# Tuning a two-helix face against a DUF7344 domain

The target is a DUF7344 domain-containing protein from Haladaptatus, and the sequence below may be one domain of it. The binder is a 63-residue minibinder. Every structure and every change in binding described here is a computational model's prediction, not an experimental observation.

Target sequence: MQSSNDLNHRGTSDNRNRIISVEDVFEVLTAPERRAVLYVLCRRQKPMAVEELSEDVASVQIGNARDTPERLITSLRHVHLPKLEQFSLVQYDCDSNSVEINRLPLRLKRYLRFTAEDELGVCSEDATA

Starting binder sequence: SLSREEQRRLMFQGLEKYKKLKRELDELEEHGDVHSEGRIRRIRRRMRKIASAMEIVLEAWLQ

Folding the sequences together gives this model.
Amino acid sequence: MQSSNDLNHRGTSDNRNRIISVEDVFEVLTAPERRAVLYVLCRRQKPMAVEELSEDVASVQIGNARDTPERLITSLRHVHLPKLEQFSLVQYDCDSNSVEINRLPLRLKRYLRFTAEDELGVCSEDATA
Amino acid sequence: SLSREEQRRLMFQGLEKYKKLKRELDELEEHGDVHSEGRIRRIRRRMRKIASAMEIVLEAWLQ
């Protein structure tokens, strides 16, 4: 029996609706690699192998110059995908080396549209129609 | 209202400032020093102000 600060799921749903906070949105969006991951996965909407994801992320070409493919995939596996999973934005299965997007909170989607329009150079709907 | 270029600049500047403050906050919370409580409170307040300002930028961008 944990106290009320138990952090478990039951404490999250009892008297308050928990949605992604603005603080969490900003923590997610400060890394260009995490933005690129979300762009790729939102378009794919199906599970991707981490190696395939890494190639697509590299092709987005945002942020700093990319290191080798091995360095990018290493940072995705050990830093960025765990961070995204921490906020329940992806399902990341280390054993199967697979990543799939979850349904994103509306607040995050709005910020992500903003950053995508700016750094991908297209309005989100016009370029793909 | 803000131009699209100003909205872009403010949003990414806000993300960068937020990132730096979050790093400082994490270091202070990890070390658990009771003398850091005032600084932690000030950092959290500044982070919330940045987030609120960015919400305004987002709303302007949406229309």

## The site

The binder meets the target with two helices, and each touches two stretches of the target. One stretch runs from Val22 to Arg35 and offers Val22, Phe26 and Leu29 as greasy surface, with Glu23 and Glu27 among them. The other runs from about Arg107 to Glu119. It is basic at Arg107, Arg110 and Arg113, acidic at Glu117, Asp118 and Glu119, and has Tyr111 and Phe114 in between.

Early in the binder's helix 1, Arg4, Arg8, Met11 and Phe12 face the second stretch, while Leu15, Tyr18, Lys19 and Lys22 further along face the first. Helix 2 goes the other way: Ala51 and Met54 lie near Val22 and Phe26, and Glu55, Val57, Leu58 and Trp61 lie near the second stretch. Each candidate below is compared with the parent, the best design so far.

## E59R and L62E

Both replacements fall near the end of helix 2. Summary for E59R with L62E: a large predicted improvement. In the parent, the binder's Glu59 has no steady partner and Leu62 only grazes the target's Arg110 and Arg113. In the candidate, Glu62 forms a salt bridge with Arg110, a natural match of opposite charges. Arg59 ends up near Arg110 with the same charge, which is not an obvious benefit. The two changes arrive together, so the gain can't be divided between them. Both are carried forward in the new parent.

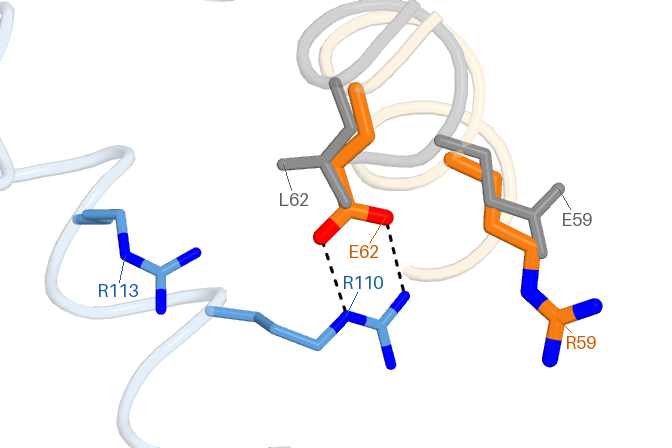
Close-up of L62E and E59R beside the target's Arg110 and Arg113, with old side chains gray, new ones orange and the target blue. Each close-up shows one of several predicted models, with close polar atoms joined by dashes; only those that persist from model to model count as bonds in the text.

## I43V and E62L

One replacement trims a side chain in helix 2 that has no target contact; the other puts leucine back at position 62. From what the model says, I43V with E62L likely diminishes binding. Leu62 still rests against the target's Arg110, but the salt bridge is gone. A greasy side chain can't answer that positive charge, which probably contributes to the loss, although I43V was changed too. The parent stays.

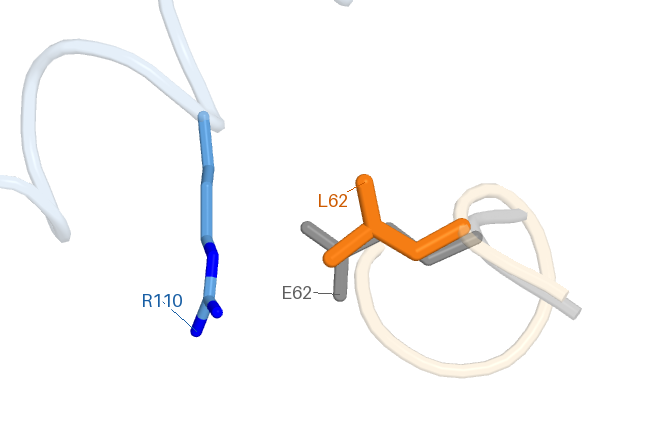
Close-up of E62L at the target's Arg110.

## K49Q

Lys49 is in helix 2 and has no steady contact with the target. Looking at K49Q, the predicted binding verdict is neutral. Gln49 makes no steady contact either, so swapping a charged side chain for an uncharged polar one here seems to matter little. The parent stays.

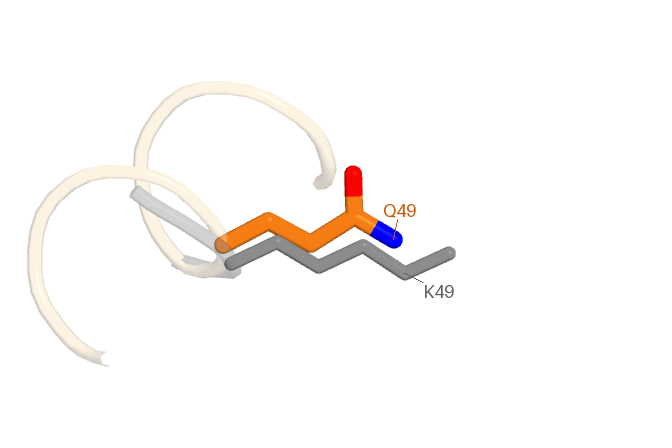
Close-up of K49Q, where no target residue is close enough to be drawn.

## F12H and E55Q

This candidate changes one residue in each helix. What is modeled in this case is F12H with E55Q, and the pair appears to impair binding to the target. The parent's Phe12 packs against the target's Thr115, Asp118 and Glu119; His12 keeps only Asp118, now with a hydrogen bond. Glu55 loses its salt bridge with Arg110 when it becomes the uncharged Gln55, though its backbone still hydrogen-bonds to Tyr111. Lost packing and lost charge pairing could each be to blame, and this candidate can't separate them. The parent stays.

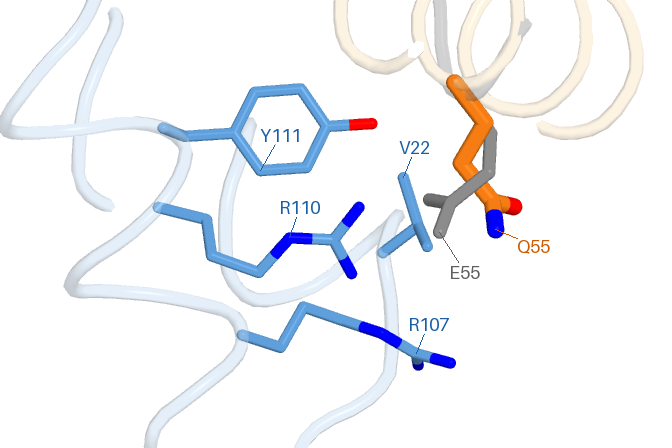
Close-up of E55Q among the target's Val22, Arg107, Arg110 and Tyr111.

## L58W and E62D

Both positions lie toward the end of helix 2. The affinity of the variant with L58W and E62D probably sinks far below the running best. The parent's Leu58 packs on the target's Arg110, Tyr111 and Phe114, and Glu62 pairs with Arg110. The model finds no placement of this candidate that can be trusted, so its new contacts can't be read. The bulk of tryptophan may be too much for the space leucine fills, but the shorter acid at 62 changed alongside it. The parent stays.

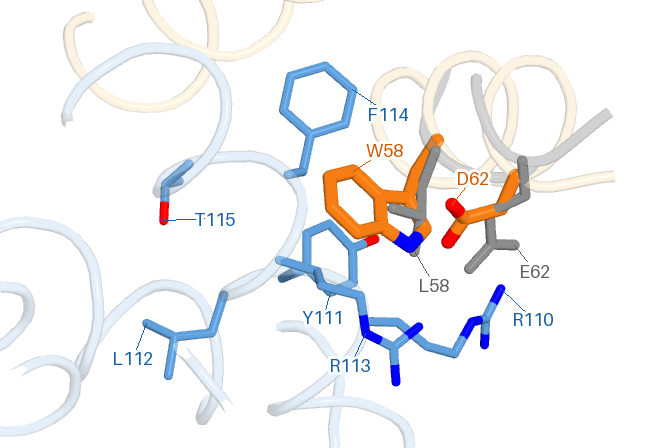
Close-up of L58W and E62D laid onto the earlier design's pose, with the target's Arg110 through Thr115 drawn.

## G14M and V57R

Gly14 lies in helix 1, just grazing the target's Phe26, and Val57 lies in helix 2, packed on Phe114. Summary for G14M with V57R: a large predicted setback. Met14 gains nothing over glycine, still only grazing Phe26. Arg57 loses the contact with Phe114, plausibly because a charged side chain is a poor substitute for valine beside an aromatic ring. Packing by Met11 on Tyr111 and by Leu15 on Leu29 disappears as well. With two changes, the blame stays shared, and so does the parent's place as best.

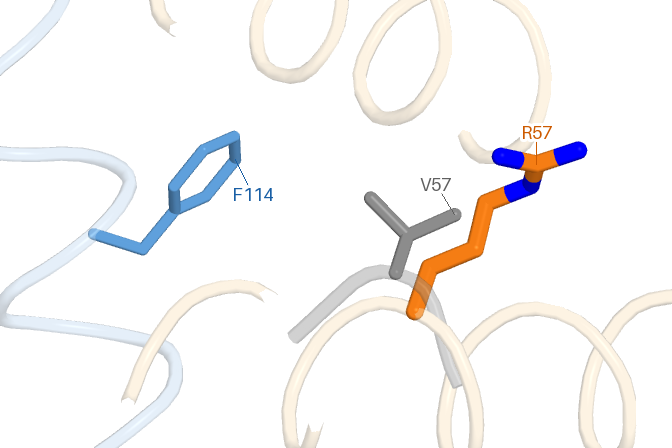
Close-up of V57R near the target's Phe114.

## L15A

Leu15 sits mid-helix 1, packed on the target's Phe26 and Leu29. From what the model says, L15A likely diminishes binding. Ala15 has no steady contact with the target, and packing on Phe114 by three other binder residues, Gln7, Arg8 and Val57, also drops out. This is a single replacement, so the loss belongs to it: alanine is probably too small to fill leucine's place. The parent stays.

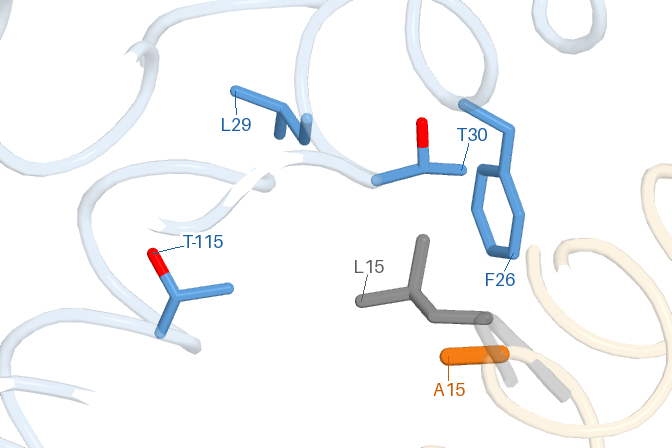
Close-up of L15A by the target's Phe26, Leu29, Thr30 and Thr115.

## Y18D and L58I

Here Tyr18 in helix 1 and Leu58 in helix 2 change together. Looking at Y18D with L58I, the predicted binding verdict is strongly unfavorable. In the parent, Tyr18 packs on the target's Phe26, and Leu58 on Arg110, Tyr111 and Phe114. The candidate has no reliable modeled placement, so there are no new contacts to interpret. Putting a small negative charge where an aromatic ring met Phe26 is a likely problem, but the role of isoleucine remains open. The parent stays.

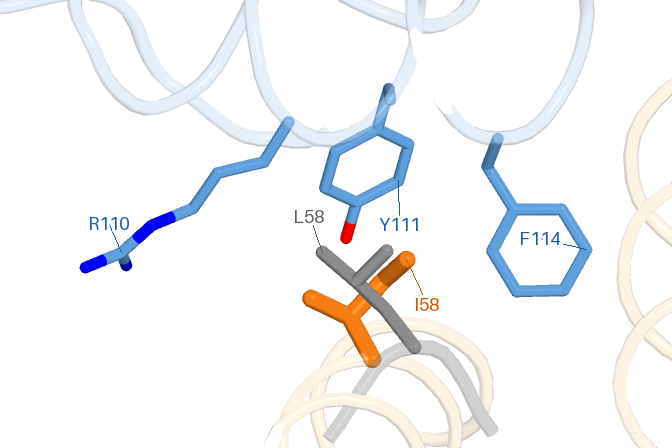
Close-up of L58I near the target's Arg110, Tyr111 and Phe114.

## R8H

Arg8 is near the start of helix 1, packed on the target's Phe114 and Asp118. What is modeled in this case is R8H, and it appears to enhance binding to the target. His8 keeps both contacts, adds packing on Glu117, and forms hydrogen bonds with Glu117 and Asp118. The binder's Arg4 is also modeled in a salt bridge with Glu117. A likely reason for the gain is that histidine can both stack against Phe114 and hydrogen-bond to the acids. R8H is carried forward, joining E59R and L62E in the new parent.

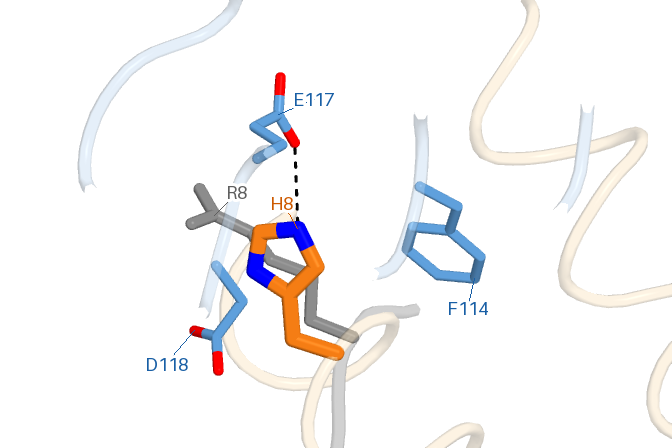
Close-up of R8H with the target's Phe114, Glu117 and Asp118.

## Y18F

This replacement removes only the hydroxyl group of Tyr18. The Y18F variant's affinity probably stays level with the running best. In the parent, the tyrosine side chain hydrogen-bonds to the backbone of the target's Glu23 and packs on Phe26 and Thr30. Phe18 gives up that bond but keeps the ring against Phe26, with added packing on Glu23 and Glu27. The ring seems to matter more here than the hydroxyl. The parent stays.

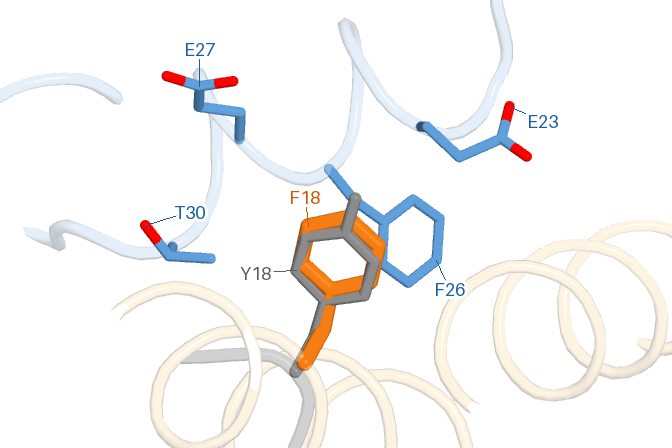
Close-up of Y18F with the target's Glu23, Phe26, Glu27 and Thr30.

## E62H

Position 62 changes alone this time. Summary for E62H: a predicted setback. The parent's Glu62 holds its salt bridge with the target's Arg110, while His62 has no steady contact. The binder's Arg59 also no longer sits close to Arg110, yet easing that like-charge pairing doesn't rescue the candidate. Losing the negative charge is the probable cause. The parent stays.

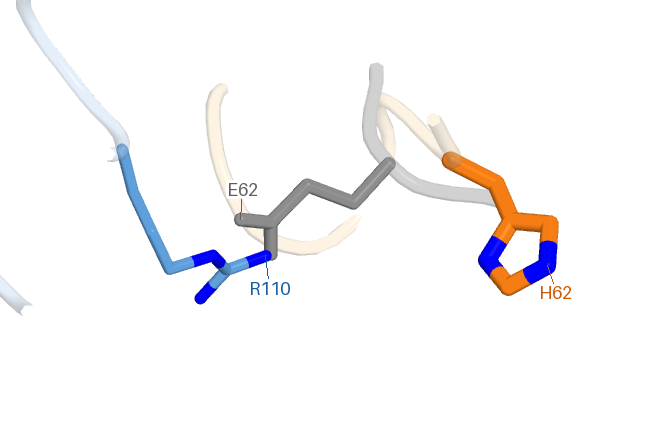
Close-up of E62H near the target's Arg110.

## F12E and K22Y

Both replacements are in helix 1, at opposite ends of its contact surface. From what the model says, F12E with K22Y likely diminishes binding, and by a large margin. Glu12 loses the packing on Thr115, Asp118 and Glu119 and brings a negative charge close to the target's Asp118, which should repel it. Tyr22 still packs on Glu27, as Lys22 did, and adds a hydrogen bond. The contacts point toward position 12, but the pair was tested as one. The parent stays.

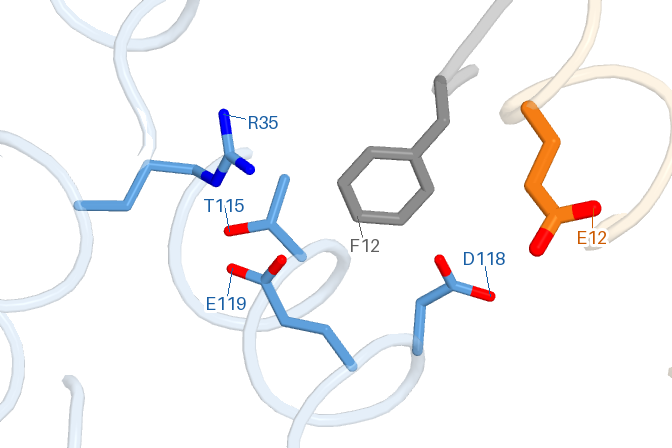
Close-up of F12E with the target's Arg35, Thr115, Asp118 and Glu119.

## R48W

Arg48 is in helix 2, at the fringe of the interface, where it just grazes the target's Glu23. Looking at R48W, the predicted binding verdict is unfavorable. Trp48 grazes Glu23 in the same way, and the binder's Glu55 even gains a salt bridge with Arg110. The contacts don't explain this result. The parent stays.

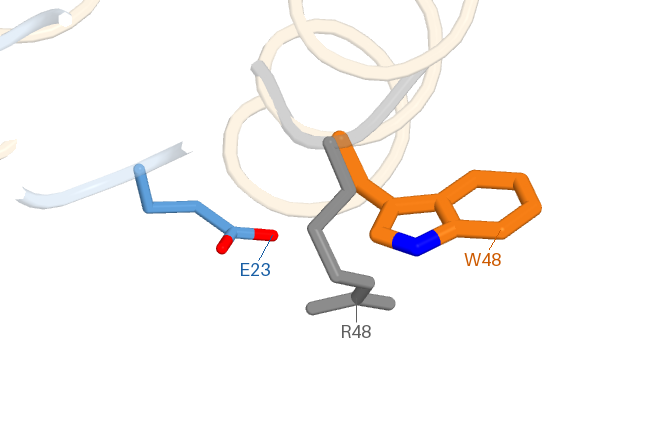
Close-up of R48W near the target's Glu23.

## K22N

Lys22 lies late in helix 1, packed on the target's Glu27. What is modeled in this case is K22N, and it appears to leave binding to the target unaffected. The shorter, uncharged Asn22 only grazes Glu27, so the lysine's contact seems to contribute little. The parent stays.

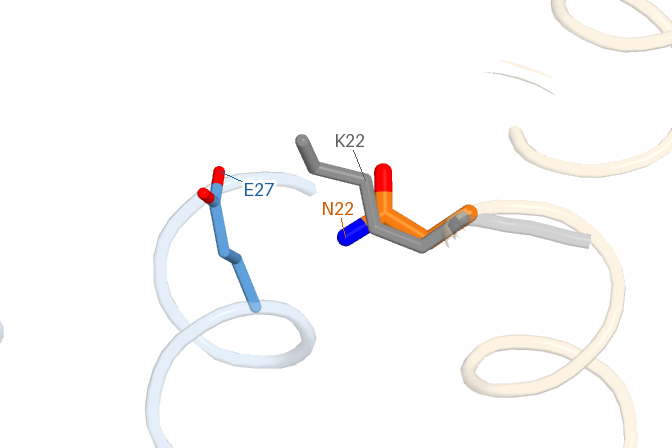
Close-up of K22N near the target's Glu27.

## K22R

The same position now keeps its positive charge but changes shape. The K22R variant's affinity probably stays level with the running best. Arg22 forms a salt bridge with the target's Glu27, and the binder's Tyr18 also gains a hydrogen bond to Glu27. Even these extra contacts bring no predicted gain, a reminder that more contacts need not mean tighter binding. The parent stays.

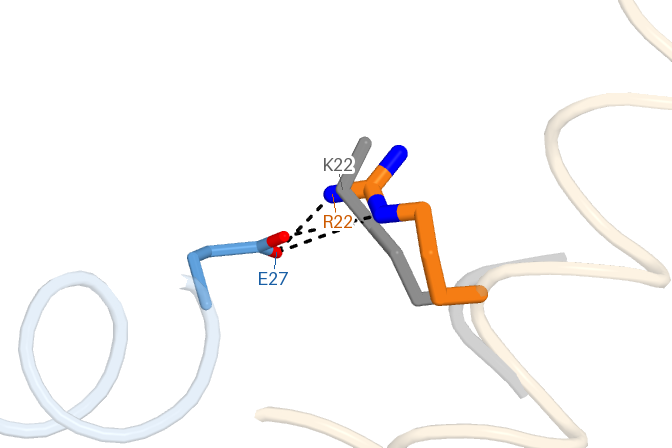
Close-up of K22R with the target's Glu27.

## E62F

Position 62 now receives a large aromatic ring. Summary for E62F: a large predicted setback. Phe62 packs on the target's Arg110 and Arg113, but the salt bridge with Arg110 is lost, and the binder's Trp61 no longer packs on Arg113. Contact alone apparently doesn't make up for the missing negative charge. The parent stays.

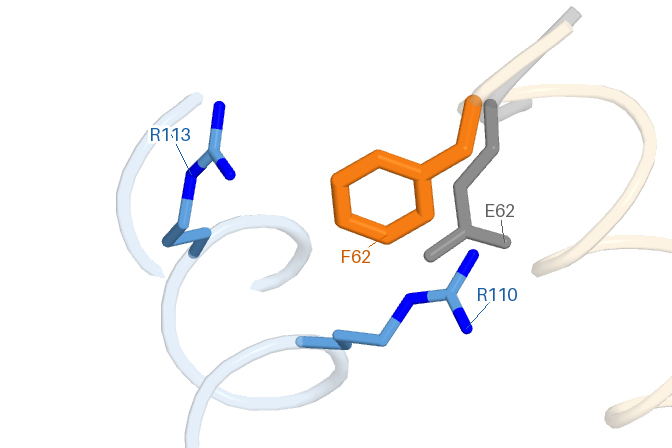
Close-up of E62F against the target's Arg110 and Arg113.

## R4W and E62R

These replacements remove a charge at the start of helix 1 and reverse one at the end of helix 2. From what the model says, R4W with E62R likely diminishes binding severely. The parent's Arg4 pairs with the target's Glu117 and its Glu62 with Arg110, so both salt bridges are at stake. The candidate can't be placed with confidence, leaving its own contacts unknown. Arginine at 62 would likely be repelled by Arg110, but the two changes can't be judged separately. The parent stays.

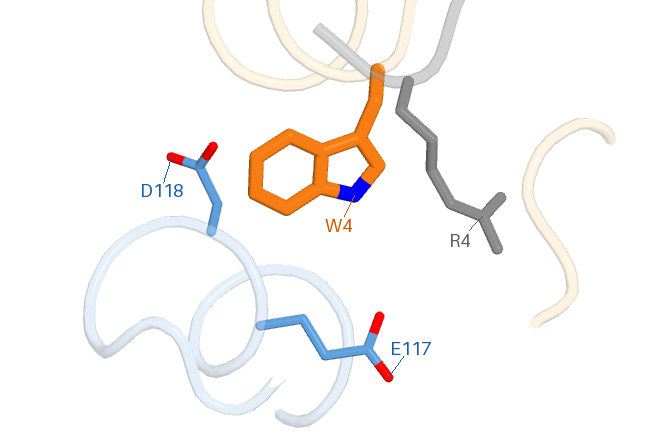
Close-up of R4W near the target's Glu117 and Asp118.

## A51M and M54G

This pair enlarges one side chain in helix 2 and removes another a turn later. Looking at A51M with M54G, the predicted binding verdict is favorable. The parent's Ala51 packs only on the target's Val22; Met51 reaches Val22, Glu23 and Phe26. Met54 had packed on Phe26, and Gly54 hardly meets it. The backbone hydrogen bond from Glu55 to Tyr111 is also lost. The longer, greasy Met51 plausibly takes over the contact with Phe26, though the two effects aren't isolated. Both replacements are carried forward.

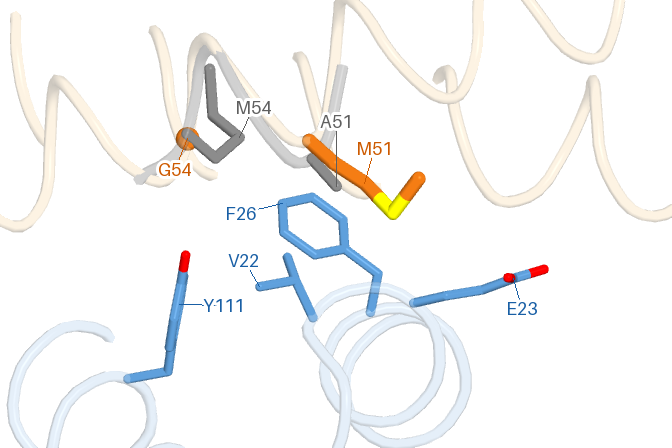
Close-up of A51M and M54G with the target's Val22, Glu23, Phe26 and Tyr111.

## The final design

The overall best is this last candidate, which carries E59R, L62E, R8H, A51M and M54G. It is predicted to bind far better than the starting design, and its modeled interface is confident.

Final binder sequence: SLSREEQHRLMFQGLEKYKKLKRELDELEEHGDVHSEGRIRRIRRRMRKIMSAGEIVLRAWEQ

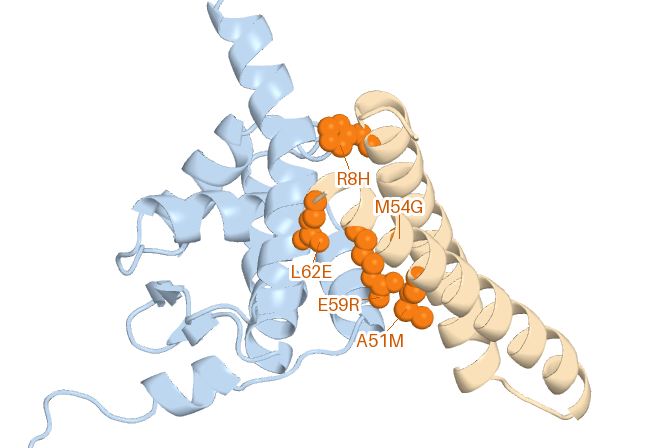
The whole final complex, with the target in pale blue, the binder in pale orange, and the side chains that differ from the start as orange spheres.

## What this target wants from a binder

The clearest preference is for a negative charge at binder position 62, facing the target's Arg110. Leucine, histidine, phenylalanine and arginine all fare worse there in the predictions, with the histidine and phenylalanine results coming from single replacements. Aspartate was tried only alongside L58W, so whether a shorter acid would serve is unsettled.

At the target's acidic end, the predictions favor histidine at position 8, which meets Phe114, Glu117 and Asp118. Arg4 looks worth keeping for its salt bridge with Glu117, though its only test came paired with a change at 62. Phe12 also looks worth keeping: both replacements, histidine and glutamate, accompany losses, but each came with a second edit.

Around the target's Phe26, the predictions favor greasy or aromatic side chains. Position 15 wants more bulk than alanine, and position 18 accepts tyrosine or phenylalanine. Methionine at 51 looks useful, at least when paired with glycine at 54. Near Phe114, Val57 and Leu58 are sensible to keep, with the caution that they were never changed alone.

Position 22 is forgiving, since asparagine and arginine both leave the prediction level, and so is 49 toward glutamine. Position 48 is less so: tryptophan hurts there for no visible reason. What to avoid, as far as the predictions go, is losing the acid opposite Arg110, placing acids beside Asp118, and shrinking the greasy contacts around Phe26.